Mutations in a minibinder against Ecotin-like protein 1

The target is Ecotin-like protein 1 from Leishmania infantum.

Target sequence: MSYCKIEAPYPTAEAGEKRIIFALDPKGDEAEQEQYMLQLIPGRVLEMSRNDAANHQTLGGSIEQHTVEGWGAKFFHVKLAKQAASTLMHVHDEDHSEKVRKFVAMPNPPLFPYRSRCPVVVYLPNDAELRYGIWCGGQQMQAVTE

Starting binder sequence: NRLTVVVGDDANGGPRDPMTVTIEEDPGASLAAALEEALARIEQNPRFRDLARVRILRDFARALRAAQ

Co-folded model of the target and the binder:
Amino acid sequence: MSYCKIEAPYPTAEAGEKRIIFALDPKGDEAEQEQYMLQLIPGRVLEMSRNDAANHQTLGGSIEQHTVEGWGAKFFHVKLAKQAASTLMHVHDEDHSEKVRKFVAMPNPPLFPYRSRCPVVVYLPNDAELRYGIWCGGQQMQAVTE
Amino acid sequence: NRLTVVVGDDANGGPRDPMTVTIEEDPGASLAAALEEALARIEQNPRFRDLARVRILRDFARALRAAQ
Repeated sequence: MSYCKIEAPYPTAEAGEKRIIFALDPKGDEAEQEQYMLQLIPGRVLEMSRNDAANHQTLGGSIEQHTVEGWGAKFFHVKLAKQAASTLMHVHDEDHSEKVRKFVAMPNPPLFPYRSRCPVVVYLPNDAELRYGIWCGGQQMQAVTE
Repeated sequence: NRLTVVVGDDANGGPRDPMTVTIEEDPGASLAAALEEALARIEQNPRFRDLARVRILRDFARALRAAQ
């Protein structure tokens, strides 16, 4: 089969959400299964002082994976906090350093199987940004001997 | 609501300069229609139109149309 089977179309984005679609380059079915993973990295570009930007921030959230029709097709639904975790405690308006924009990511962005046969479809908040990475590894396994 | 289609150019390991196309979706509009509009713009660009990932997106648009 050269395409995903689709019975229920991908849902329309809810108010306040957008959709992003991208495709992954084919690597061959075995290599994709054995050597590649996709990492989805949702986040927000937030304005903050240069001093705050020097600190580590994260945005809480989750990525839910949904399968369309049980084969080949899936989509991801991202939820993200609106405020970074570290800004709640000690950030003050009196900080006079320059404002900068920084991408603040979900912590521990998850890995998913790399599957090029179907595009990646992601639903996320309108003000969010999706970044992604391709992980490659998993050469031949070697037995550990004594 | 919006559909954003992203096509990266990672051939030859050079810097990535993706093409990004955003389509405003009407309520009730099909994903296929919005994707086809984005693809039409992407396919006009010679740097991207022959990439495998663009062919995959075009095949996906066809599958969406067939499913209605």

Every structure and outcome here is a computed prediction, not a laboratory measurement.

The first candidate carries N1H, at the binder's N-terminus, and predicted affinity is about the same. Histidine keeps asparagine's hydrogen bond to the backbone of target A13 and rests against target T12 instead of A13, apparently an even trade. The starting design remains the parent, the best design so far and the basis for the next candidate.

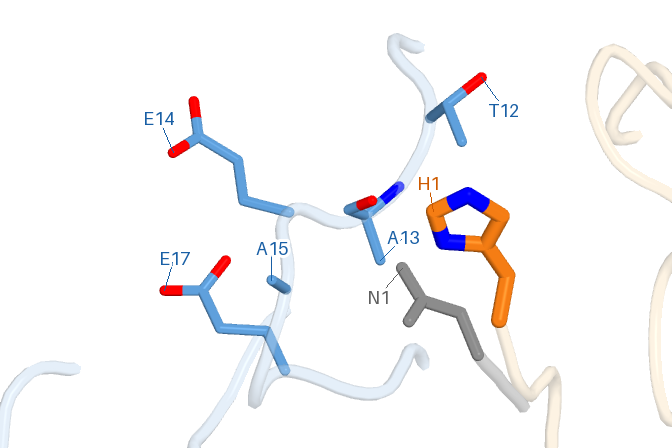
N1H near target T12, A13, E14, A15 and E17, with the old side chain gray, the new one orange and target residues blue. Dashes in these pictures mark polar contacts in a single prediction; only those that persist from model to model count as bonds in the text.

Combining the loop mutation P15L with R55Q in helix 2 lowers predicted affinity. Neither original residue has a steady target contact, and the new leucine only grazes target Y132. Losing proline may loosen the loop, but the contacts do not settle which mutation matters. Both are dropped.

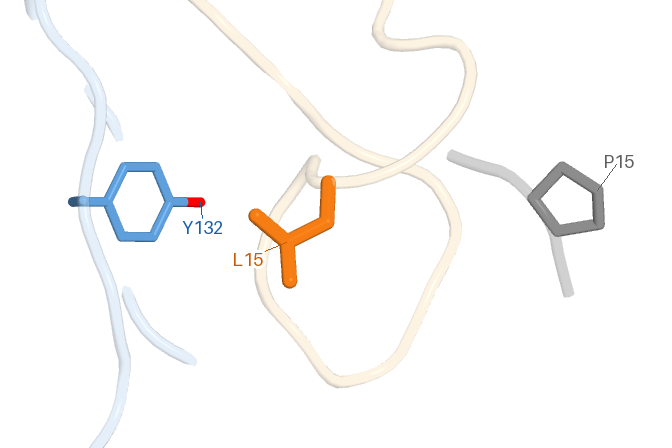
P15L near target Y132, with the old binder overlaid on the new pose.

With R2Q, in strand 1, the binder is predicted to bind better. Arginine lies against target K18, bringing positive charges together, and hydrogen-bonds to the backbone of target N126. Glutamine gives up these contacts but keeps the backbone pairing with target R19. Relief of charge repulsion plausibly outweighs the loss, and this candidate becomes the parent.

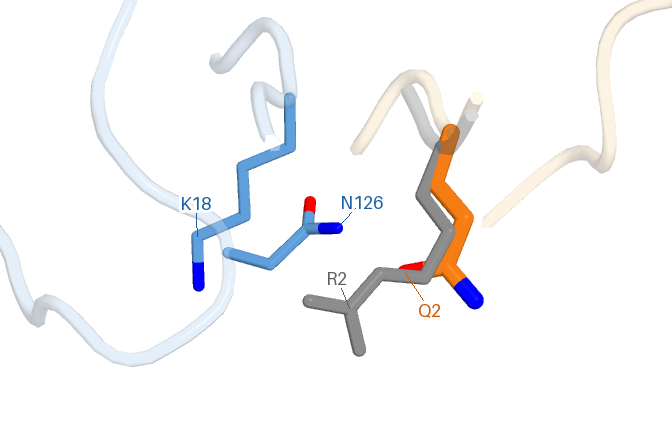
R2Q beside target K18 and N126.

The next candidate pairs Q2R with the loop mutation P27A and is predicted to bind worse. Arginine regains the bond to target N126 but again sits near target K18, while binder position 27 has no steady contact either way. Renewed repulsion fits the previous result, although P27A may contribute. The parent keeps Q2.

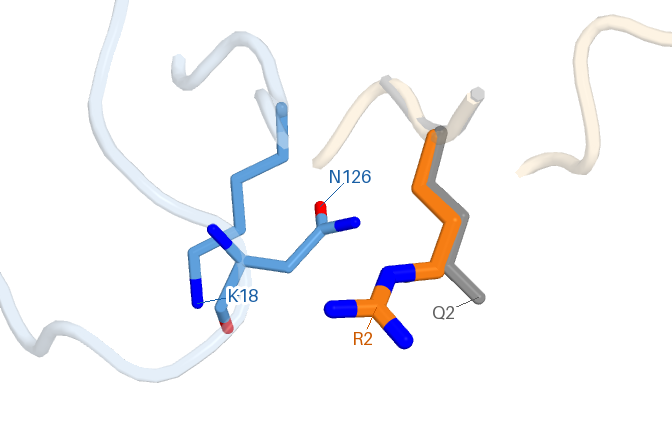
Q2R beside target K18 and N126.

Together, the loop mutations N1V, N12I and A29E give much lower predicted affinity. Valine loses asparagine's hydrogen bonds to the backbone of target E14 and E17, and neither I12 nor E29 of the binder steadily touches the target. The lost bonds are the most visible change, but that does not make them the cause. None of these mutations is kept.

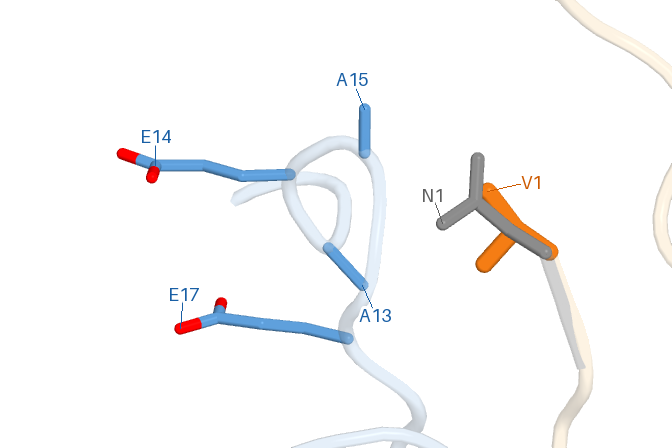
N1V near target A13, E14, A15 and E17.

G28D, also in a loop, leaves predicted affinity essentially unchanged. Neither glycine nor aspartate holds a target contact. The binder shifts, bringing its F60 against target I6 and its A63 against target Y3 and I6, without net benefit. The parent stays.

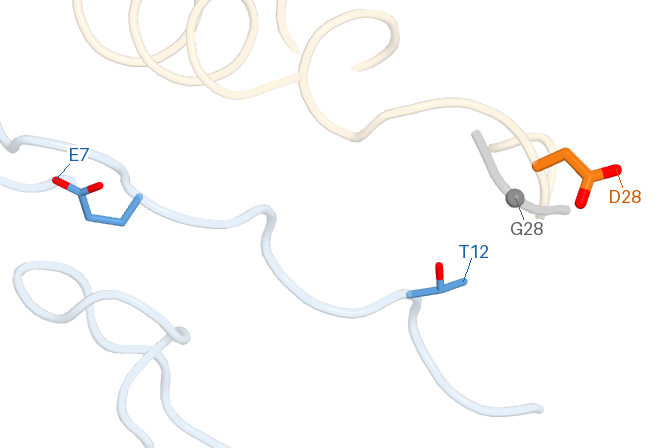
G28D with target E7 and T12.

A candidate with N1G is predicted to bind about as well as the parent, which is retained. Glycine also loses the hydrogen bonds to target E14 and E17. Those bonds therefore seem dispensable, and their loss alone is a poor explanation for the large drop in the candidate containing N1V.

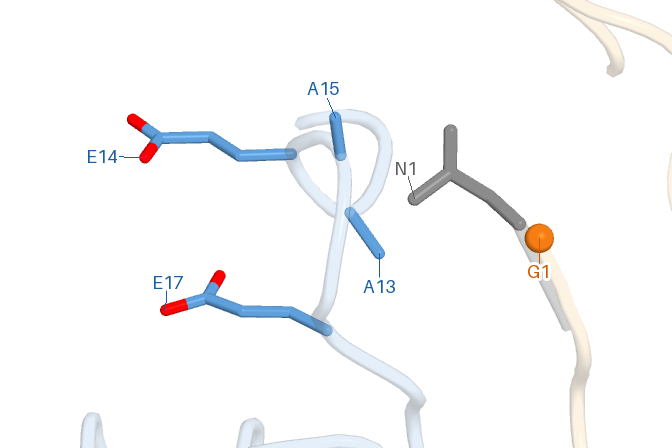
N1G near target A13, E14, A15 and E17.

T4P in strand 1, G28S in a loop and R53N in helix 2 come next, and predicted affinity is far lower. In the parent, T4 pairs through its backbone with target R19 and I21, and R53 forms a salt bridge with target D25. The mutant cannot be placed reliably on the target and is discarded. Proline lacks the backbone NH used in strand pairing, making T4P a likely culprit, though it is not tested alone.

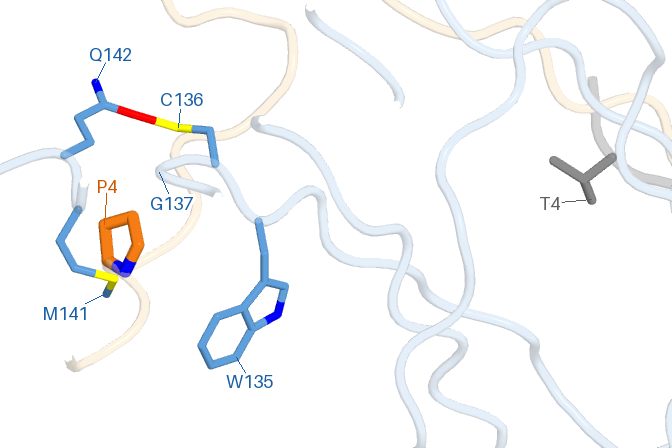
T4P with target W135, C136, G137, M141 and Q142, the old binder overlaid on the new pose.

At the C-terminus, Q68L lowers predicted affinity. Leucine settles against target I6, where glutamine had no steady partner, while binder N1 loses its bonds to target E14 and E17. Since N1G tolerates that loss, the contacts leave this result unexplained. An added hydrophobic contact need not help, and the parent keeps Q68.

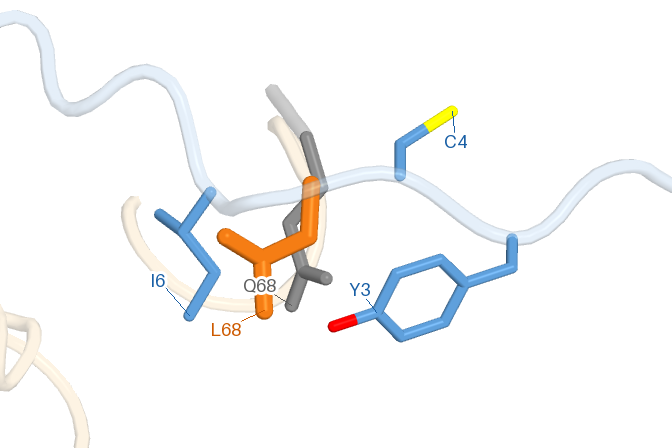
Q68L near target Y3, C4 and I6.

Predicted affinity is higher with T4E in strand 1 and A34F in helix 1. Glutamate preserves threonine's backbone pairing, adds packing against target K18 and I20, and forms a salt bridge with that lysine. Phenylalanine only brushes target R19, where alanine had no steady contact. Charge complementarity is the more evident explanation, but the two effects are not separated. Both mutations enter the new parent.

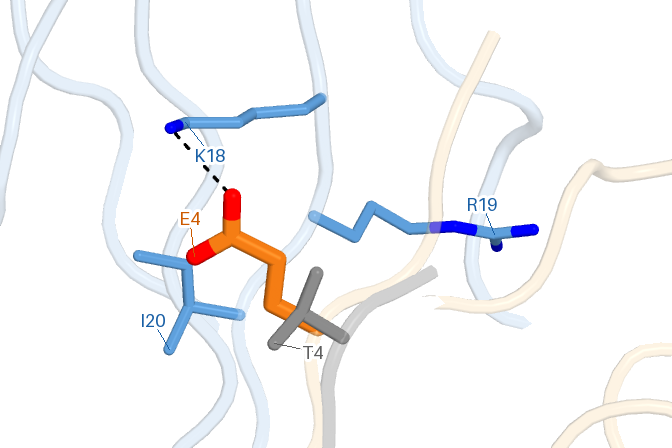
T4E beside target K18, R19 and I20.

The candidate with E4Y and V5I in strand 1 and R53H in helix 2 is predicted to bind worse. Tyrosine keeps the pairing and packing but cannot form the salt bridge to target K18. Histidine replaces the salt bridge to target D25 with a hydrogen bond, and binder position 5 still only skims target I21. Lost charge pairing may be responsible, and the parent stands.

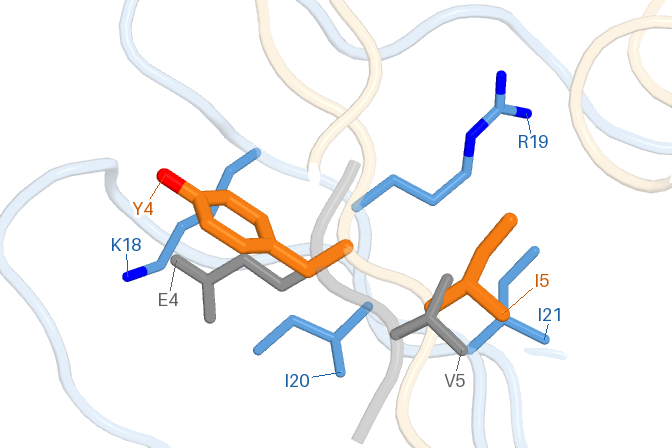
E4Y and V5I along target K18, R19, I20 and I21.

E4F, P15F and R53N together also lower predicted affinity. Binder F4 lies against target K18 and I20, F15 contacts target F22 where proline contacted target Y132, and binder N53 hydrogen-bonds to target D25. The same salt bridges are gone again, suggesting that aromatic packing does not replace them, though the mutations cannot be judged individually. The parent is unchanged.

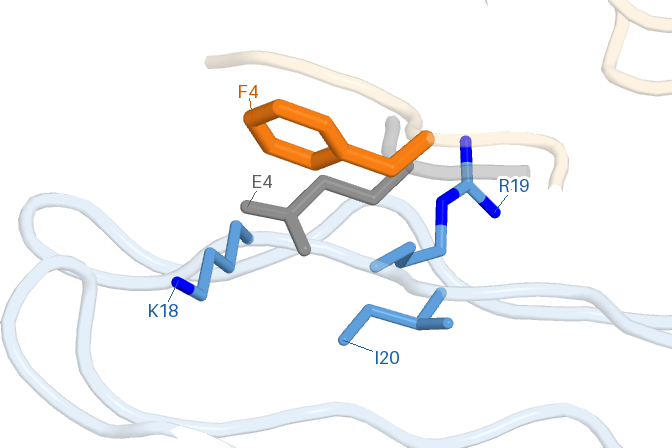
E4F beside target K18, R19 and I20.

With Q2R and G8T in strand 1 and R53Q in helix 2, predicted affinity is slightly higher. Arginine returns beside target K18 and bonds to the backbone of target N126. Threonine, like glycine, hardly reaches target Y132, and glutamine trades the salt bridge to target D25 for a hydrogen bond. Binder E4 may now offset the lysine's charge, making R2 less costly than before. No single mutation can claim the small gain, and all three pass into the new parent.

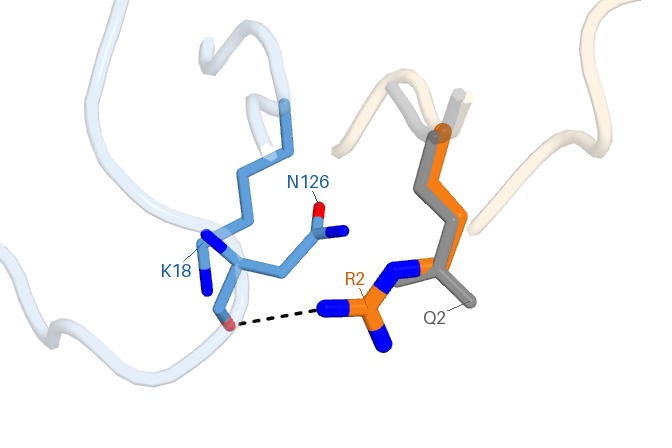
Q2R with target K18 and N126.

L31I, in helix 1, makes little difference to predicted affinity. Isoleucine keeps leucine's packing against target Y10 and I21 and also reaches target R19. This patch seems to accept either branched hydrophobic side chain, and the parent retains L31.

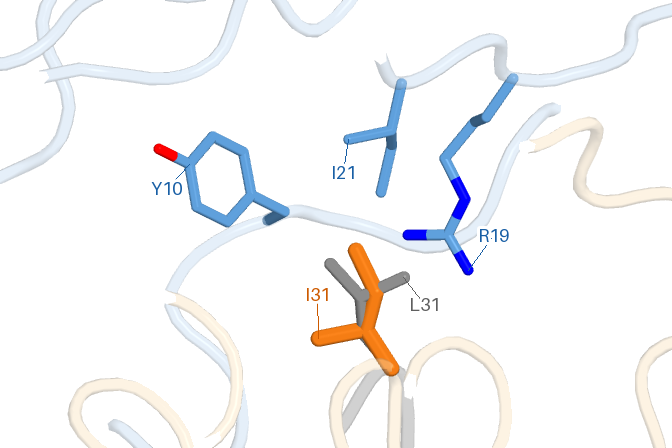
L31I against target Y10, R19 and I21.

Combining R16L in a loop with F60M in helix 2 gives a candidate predicted to bind far worse. Phenylalanine sits against target Y10, I21, P119 and V121; methionine loses V121 and reaches target I6, while binder I56 loses target P119. Binder position 16 moves from grazing target Y132 to resting on target T145. A flexible methionine may fill the hydrophobic patch less well than a rigid ring, although R16L could share the blame. Neither is kept.

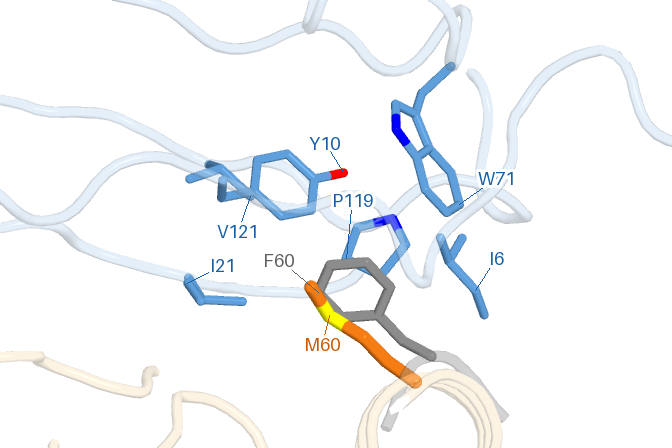
F60M among target I6, Y10, I21, W71, P119 and V121.

Shortening a helix 2 side chain with Q53N leaves predicted affinity about level, so the parent stays. Asparagine still touches target A23 but loses the packing and hydrogen bond with target D25. That bond appears unnecessary here, which hints that the earlier drops involving R53N owe more to the accompanying mutations, though those candidates started from arginine.

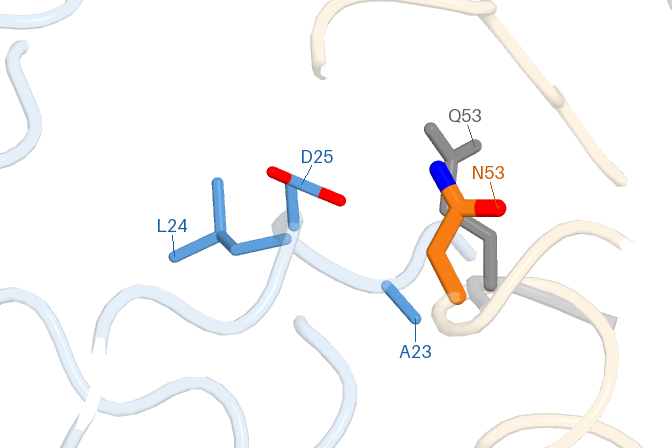
Q53N near target A23, L24 and D25.

The best design overall carries T4E, G8T, A34F and R53Q, and is predicted to bind far better than the start.

Final binder sequence: NRLEVVVTDDANGGPRDPMTVTIEEDPGASLAAFLEEALARIEQNPRFRDLAQVRILRDFARALRAAQ

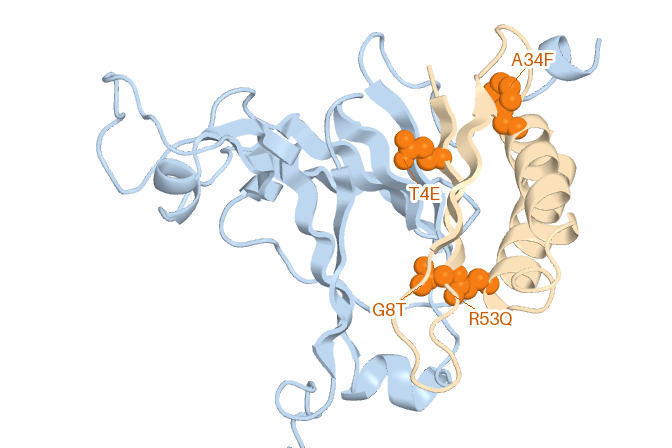
The final complex, with the target pale blue, the binder pale orange and the side chains changed by T4E, G8T, A34F and R53Q as orange spheres.

The predictions favor a binder whose positions 2, 4 and 6 pair through the backbone with target R19 and I21, supported by binder L3 packing on both and binder E25 forming a salt bridge with target R19. Near target K18, they favor glutamate at binder position 4. Without that acid, glutamine is preferred to arginine at position 2; with it, arginine appears tolerable.

They also favor a hydrophobic binder face, made of L31, I56, L57, F60 and L64, over target Y10, I21, A23, P26, P119 and V121. On the binder, position 31 accepts leucine or isoleucine, position 53 accepts glutamine or asparagine, and position 1 tolerates histidine or glycine. Leucine at position 68 is disfavored. Proline or aromatic residues at position 4 and methionine at position 60 also look best avoided, although each appears only alongside other mutations.